Client: How does a binder grip a site where greasy side chains sit beside exposed backbone and acidic groups? My target is the gas vesicle synthesis protein GvpO from Eubacteriales, and my binder is a nanobody.

Target sequence: MLIQKVITVVTEFFNEVLKKSGSVIAVAPQQDEGWKVQIEVAEDTEYMRKRARDDLMALYEVTVDRELQITSFERLSLRERDVR

Starting nanobody: QVQLVESGGGLVQPGGSLRLSCAASGFPFLPSRINWVRQPPGKGLEWVSGILVFNGRTTYADSVEGRFTIIRDNDKKMVYLQMTSLKTEDTAVYYCAKDKDGVNMYDKSVENLESEGQGTQVTVSS

Consultant: It has to cover the hydrophobic surface while giving any buried polar groups a partner. The structures here are predicted, and every effect comes from comparing modelled interfaces, not from measurement. Numbering is sequential along each chain and follows no antibody scheme.

At the start, binder L30 and P31 rest on a target helix, while binder F54 touches target F13, I70 and F73. Binder N55 and R57 meet a target loop, and binder residues 103 to 105 run along a target strand.

Client: Is the L30→G + P31→I + N104→R + M105→L mutant worse at binding than the start?

Consultant: Yes, it is predicted to be worse, so the start remains the working design. Originally, binder L30 and P31 cover target V17, with P31 also reaching L18, while binder N104 and M105 lie against target S72 and T71. The mutant has no reliable placement, and with both patches altered, no single mutation can be blamed.

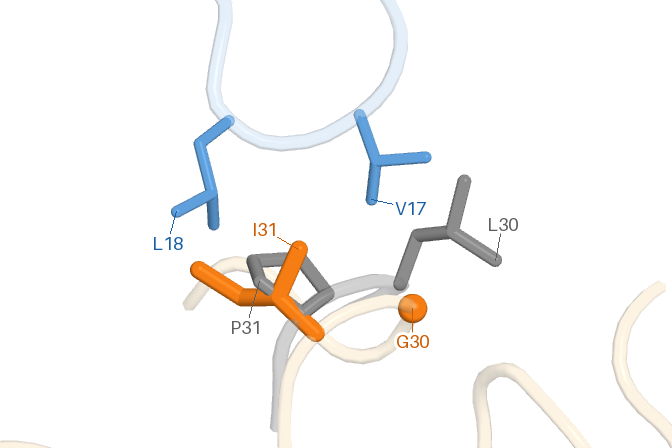
P31→I and L30→G beside target V17 and L18, with old side chains gray, new ones orange and target residues blue. The close-ups each come from a single predicted structure, whose polar contacts are dashed; the discussion ignores those that don't recur across predictions.

Client: Hypothetically, would N55→Y make binding worse or better?

Consultant: Worse, by prediction. Binder N55 hydrogen-bonds to the backbone of target I70, and the mutant has no dependable pose. Tyrosine probably cannot put its polar group where the short amide sits.

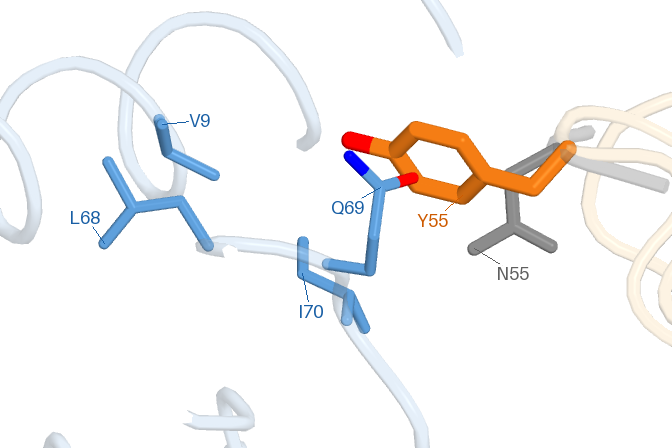
N55→Y laid onto the earlier design's pose, near target L68, Q69 and I70.

Client: Is the binder improved by L30→G + L52→I + R57→Y + S109→D?

Consultant: It appears not; predicted binding is far worse. The mutations remove binder L30's side chain from target V17 and the charge that pairs binder R57 with target D65. Binder L52 and S109 have little or no contact to lose. The new arrangement is uncertain, leaving the cause open.

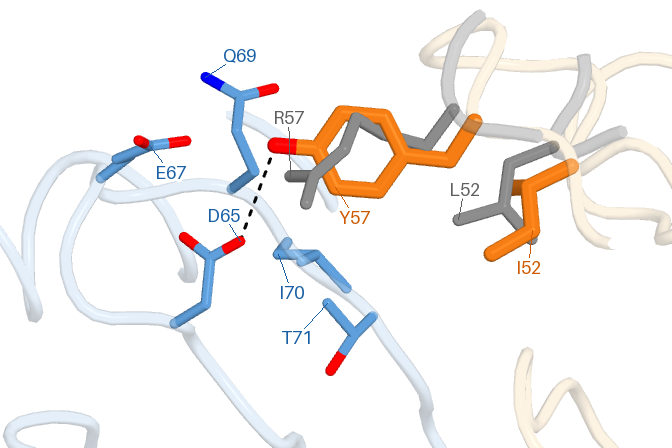
R57→Y and L52→I near target D65, E67, Q69, I70 and T71.

Client: Does L30→F + G102→Y + N104→Y + Y106→N bind worse than the working design?

Consultant: Yes, far worse in the prediction, with no settled pose. Three aromatic rings arrive where binder L30 meets target V17, G102 grazes target F73 and N104 meets target S72. Crowding is plausible, though binder Y106 also gives up its ring near target T71.

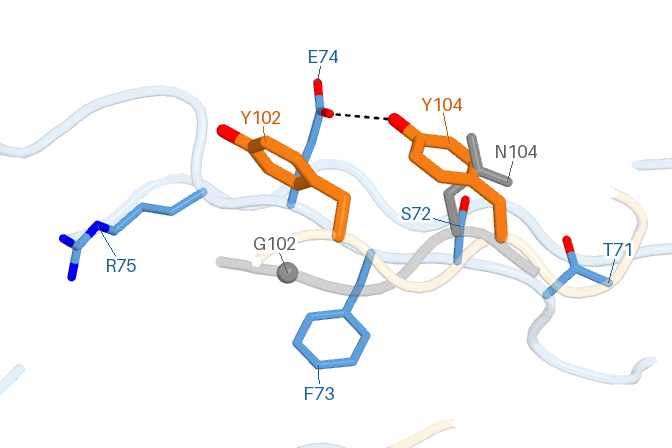
G102→Y and N104→Y along target residues T71 to R75.

Client: Would M105→L weaken binding or strengthen it?

Consultant: It is predicted to strengthen it, and L105 enters the working design. Like methionine, leucine lies against target T71 and makes a backbone-to-backbone hydrogen bond with it. The unchanged contacts don't explain the gain, although a less flexible side chain may cost less to hold in place.

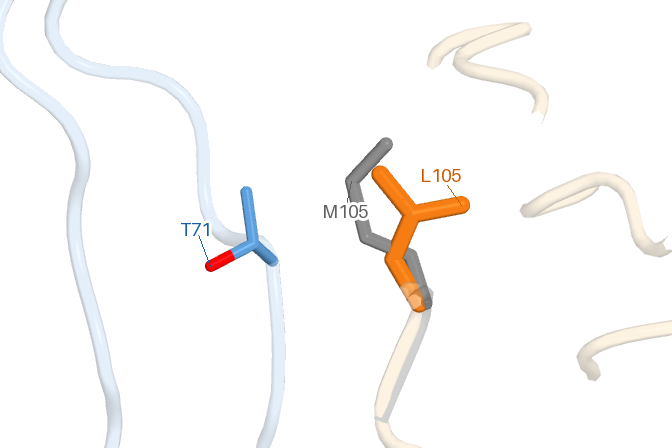
M105→L beside target T71.

Client: Does L30→R + G102→D + L105→V + Y106→N improve on that?

Consultant: Apparently not; computed binding is far worse. Binder R30 still touches target V17, and V105 keeps both interactions with target T71. Binder D102 gains a hydrogen bond to the backbone of target R75, but brings its negative charge close to target E74. Binder Y106's packing on target T71 disappears, as does a salt bridge that the working design makes between its R57 and target E67. Repulsion and lost contacts may both contribute.

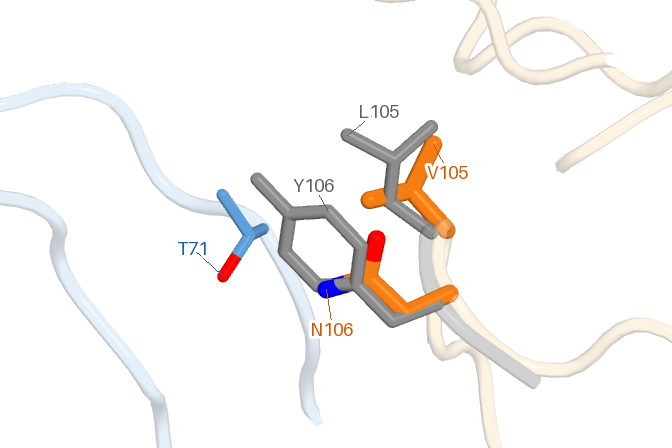
L105→V and Y106→N beside target T71.

Client: Is the F54→V mutant a weaker binder than the working design?

Consultant: Yes, it is expected to be far weaker. Binder F54 spans target F13 in the helix and I70 in the loop. Valine is also hydrophobic but probably too short to bridge them, and the mutant finds no convincing position.

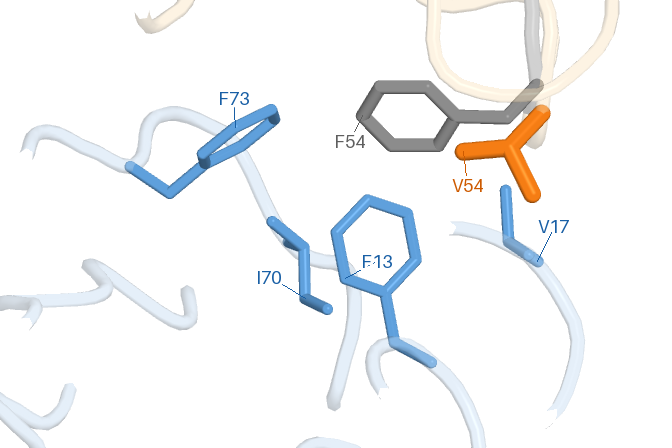
F54→V among target F13, V17, I70 and F73.

Client: Would P31→L make the binder worse or better?

Consultant: Far worse, as modelled. Binder P31 nestles against target V17 and L18, whereas the leucine mutant cannot be placed reliably. Proline's compact ring may fit the helix surface, or its rigidity may shape the binder loop.

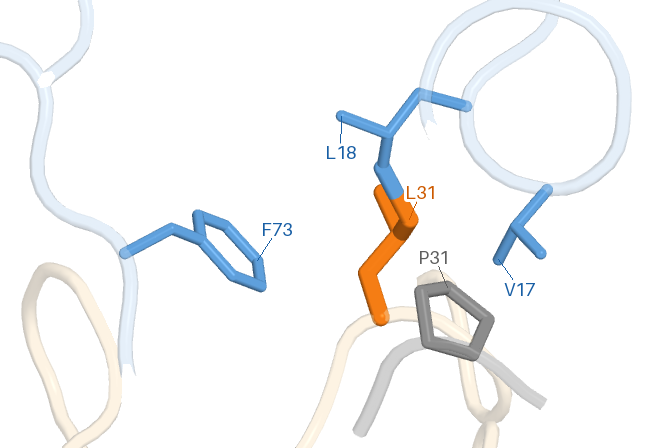
P31→L near target V17, L18 and F73.

Client: Is the design improved by L30→K + L52→F + F54→W + G102→D?

Consultant: It appears not; predicted binding falls sharply. Binder L52, on target T71, and F54, on target F13 and I70, grow together, while new charges arrive near hydrophobic target V17 and F73. Without a trustworthy pose, these effects can't be separated.

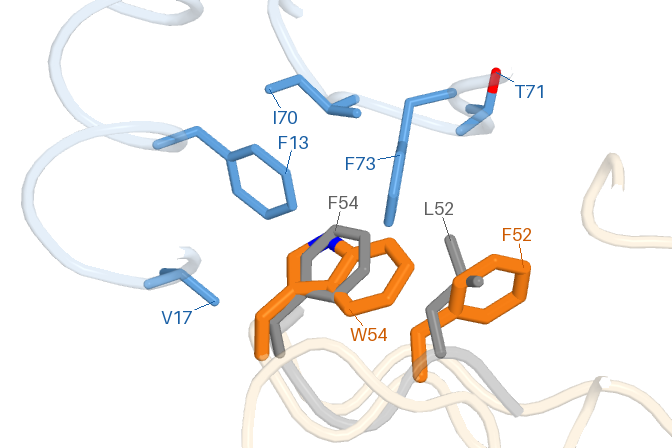
F54→W and L52→F near target F13, V17, I70, T71 and F73.

Client: Is F54→L + V103→M + N104→S + L105→Y worse than the working design?

Consultant: Yes, far worse by prediction, and its docking is unresolved. The binder loses its ring at 54 and changes three consecutive residues facing target T71, S72 and F73. Binder 103 and 105 normally hydrogen-bond through their backbones, but new side chains could still disturb that pairing.

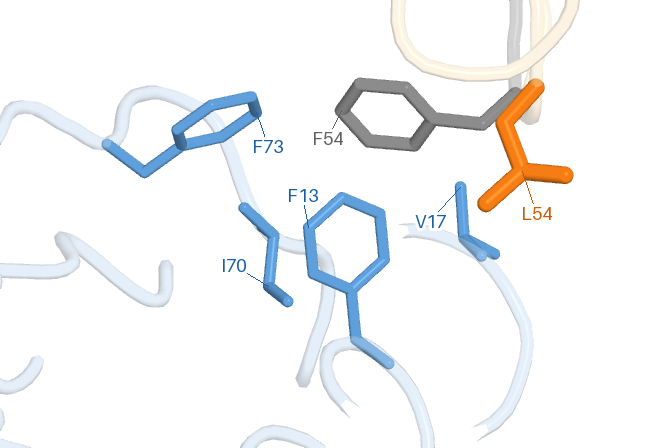
F54→L laid onto the earlier design's pose, among target F13, V17, I70 and F73.

Client: Hypothetically, would L30→V + L52→F + N55→S + L105→Y hurt or help?

Consultant: It is predicted to hurt greatly, and no clear pose emerges. Serine may be too short for binder N55's bond to target I70, and two new rings may crowd target T71 where the binder's leucines sit. Binder L30 also shortens beside target V17, so the cause stays uncertain.

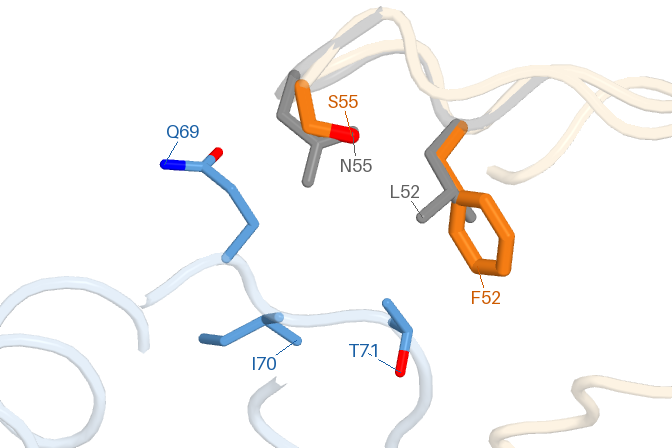
L52→F and N55→S laid onto the earlier design's pose, near target Q69, I70 and T71.

Client: Is the binder improved by R57→L?

Consultant: It appears so: predicted binding is better, and L57 joins L105 in the working design. Binder R57 forms salt bridges with target D65 and E67 and leans on target Q69. Leucine keeps only the Q69 contact, so the contacts alone don't explain the gain. Perhaps those bridges barely repay the cost of immobilizing arginine and stripping away its water.

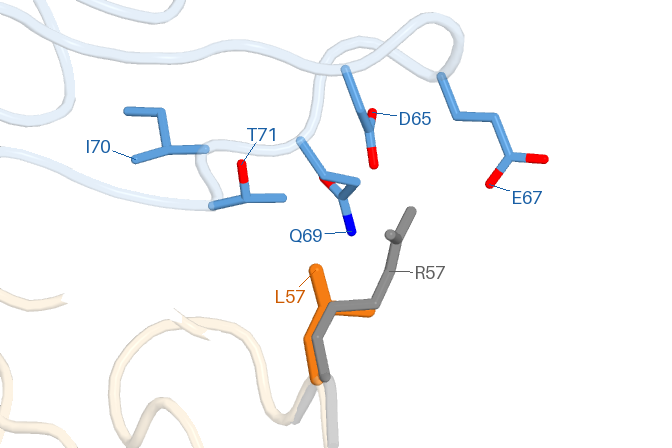
R57→L near target D65, E67 and Q69.

Client: Is the S109→D mutant worse at binding?

Consultant: No, the two are predicted to be comparable. Neither serine nor aspartate at binder 109 makes lasting contact with the target, which fits that result. The working design keeps serine.

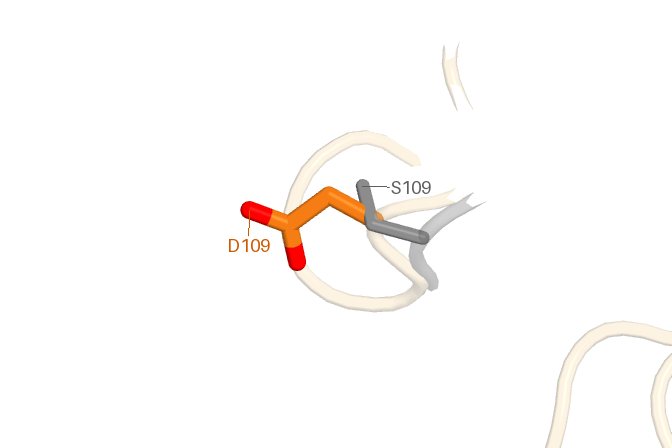
S109→D, with no target residue close enough to be drawn.

Client: Would L30→G + L52→F + G102→F + L105→M make binding worse or better?

Consultant: Far worse in the prediction, despite new contacts. Binder F52 reaches target F13, I70 and F73 instead of T71, F102 meets target E74 and R75, and M105 holds on to target T71. However, binder G30 only brushes target V17, F54 loses target I70, and L57 shifts from target Q69 to T71. The ring at 52 may compete for F54's space, so added contacts can come at the expense of existing ones.

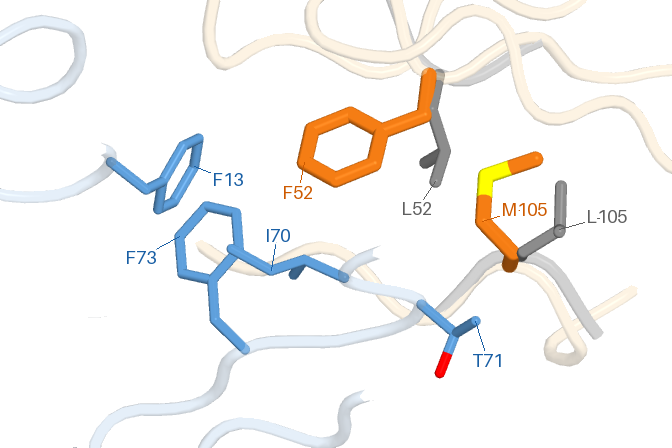
L52→F and L105→M near target F13, I70, T71 and F73.

Client: Does P28→D + F54→W + S109→D + V110→P improve the binder?

Consultant: It appears so; modelled binding is better, and all four mutations pass into the working design. Binder W54 retains phenylalanine's contacts with target F13 and I70, adds V17 and F73, and hydrogen-bonds to the I70 backbone. Tryptophan's broader ring and NH group suit such a mixed surface. Binder 28, 109 and 110 make no stable contact before or after, so W54 is the likeliest contributor, though no mutant isolates it. Its earlier appearance in a much poorer mutant suggests that the accompanying mutations matter.

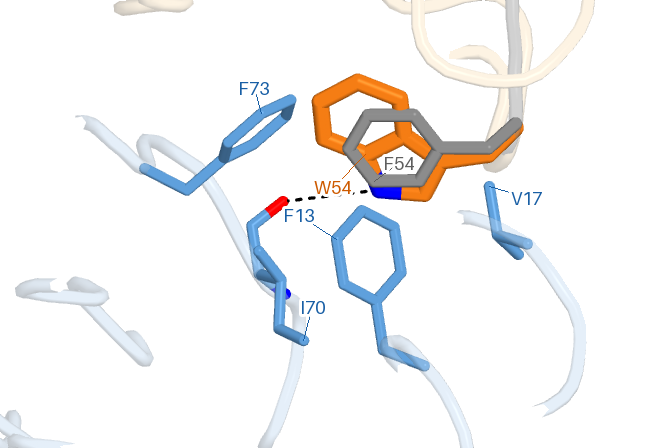
F54→W among target F13, V17, I70 and F73.

Client: Is the N55→L mutant worse than this working design?

Consultant: Yes, predicted binding is far worse, with no secure placement. Leucine is close to asparagine in size, but its side chain cannot hydrogen-bond to the backbone of target I70. Together with the tyrosine result, this suggests that the amide itself matters.

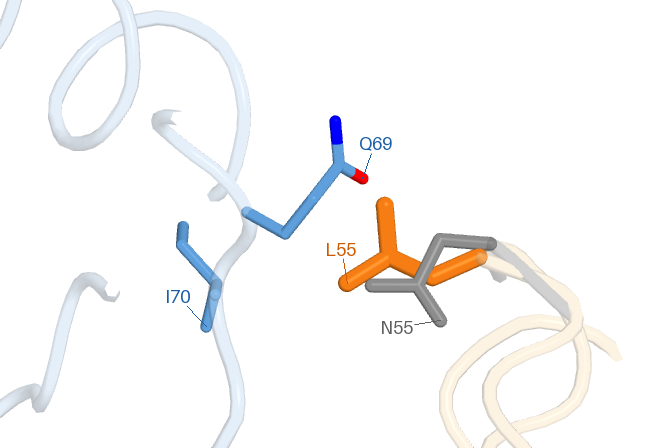
N55→L laid onto the earlier design's pose, beside target Q69 and I70.

Client: Would P31→I + W54→F + N104→R + L105→F weaken binding or strengthen it?

Consultant: It is expected to weaken it greatly, and the pose becomes uncertain. The binder gives up proline against target V17 and L18, loses tryptophan's bond to target I70, and adds bulk by target S72 and T71. Earlier working designs tolerate F54, so that reversion is unlikely to be the whole cause.

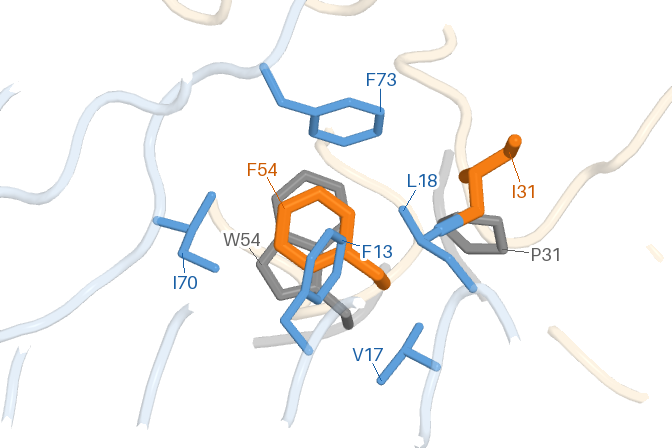
W54→F and P31→I near target F13, V17, L18, I70 and F73.

Client: Is the binder improved by I34→M + W54→P + V103→E + N104→I?

Consultant: It appears not; computed binding is much worse, with no credible pose. Proline removes the binder's large ring at 54, E103 brings a charge to where valine meets target F73, and I104 replaces a polar neighbour of target S72. Any of these could be costly, while binder I34 has no regular target contact to lose.

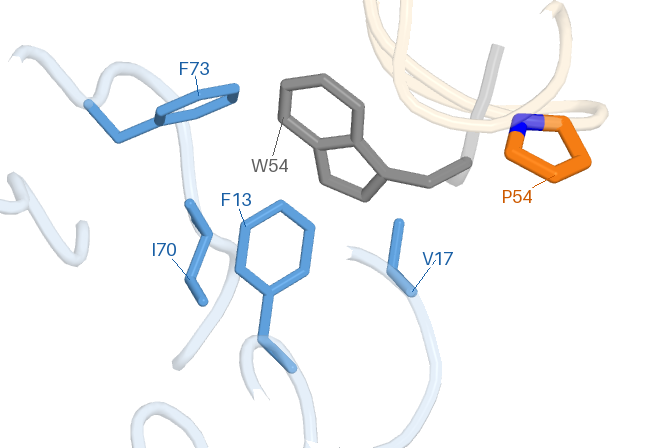
W54→P laid onto the earlier design's pose, among target F13, V17, I70 and F73.

Client: Which design is best overall?

Consultant: The one carrying P28→D + F54→W + R57→L + M105→L + S109→D + V110→P. It is predicted to bind far better than the start, and its interface is modelled with confidence.

Its sequence: QVQLVESGGGLVQPGGSLRLSCAASGFDFLPSRINWVRQPPGKGLEWVSGILVWNGLTTYADSVEGRFTIIRDNDKKMVYLQMTSLKTEDTAVYYCAKDKDGVNLYDKDPENLESEGQGTQVTVSS

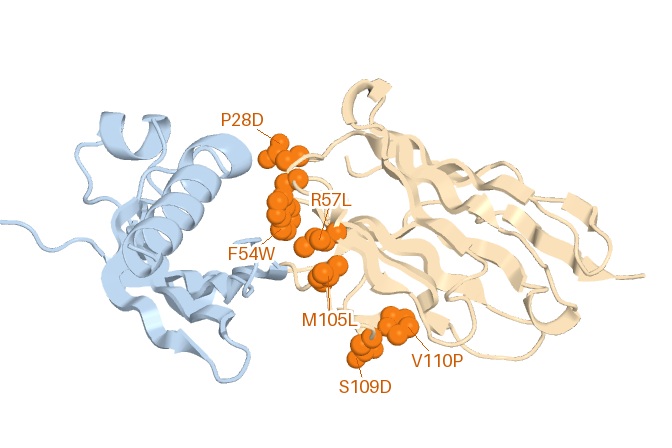
The final complex, with the target pale blue, the binder pale orange and side chains that differ from the start as orange spheres.

Client: What does this target want from a binder?

Consultant: The predictions favor a large aromatic at binder 54, with tryptophan in the best design covering target F13, V17, I70 and F73. They favor asparagine at 55 for the backbone of target I70 and proline at 31 against target V17 and L18. Binder L30 adds to that helix contact, though it is never changed alone.

Along the strand, they favor backbone pairing of binder V103 with target F73 and binder L105 with target T71, supported by packing from binder L52, N104 and Y106. Leucine is preferred to methionine at 105, and to arginine at 57 despite the nearby target acids.

They disfavor valine at binder 54, leucine at 31 and loss of the amide at 55. More tentatively, since the evidence comes from combined mutations, they argue against a ring at binder 52, bulky residues at 102, 104 or 105, and negative charge beside target E74.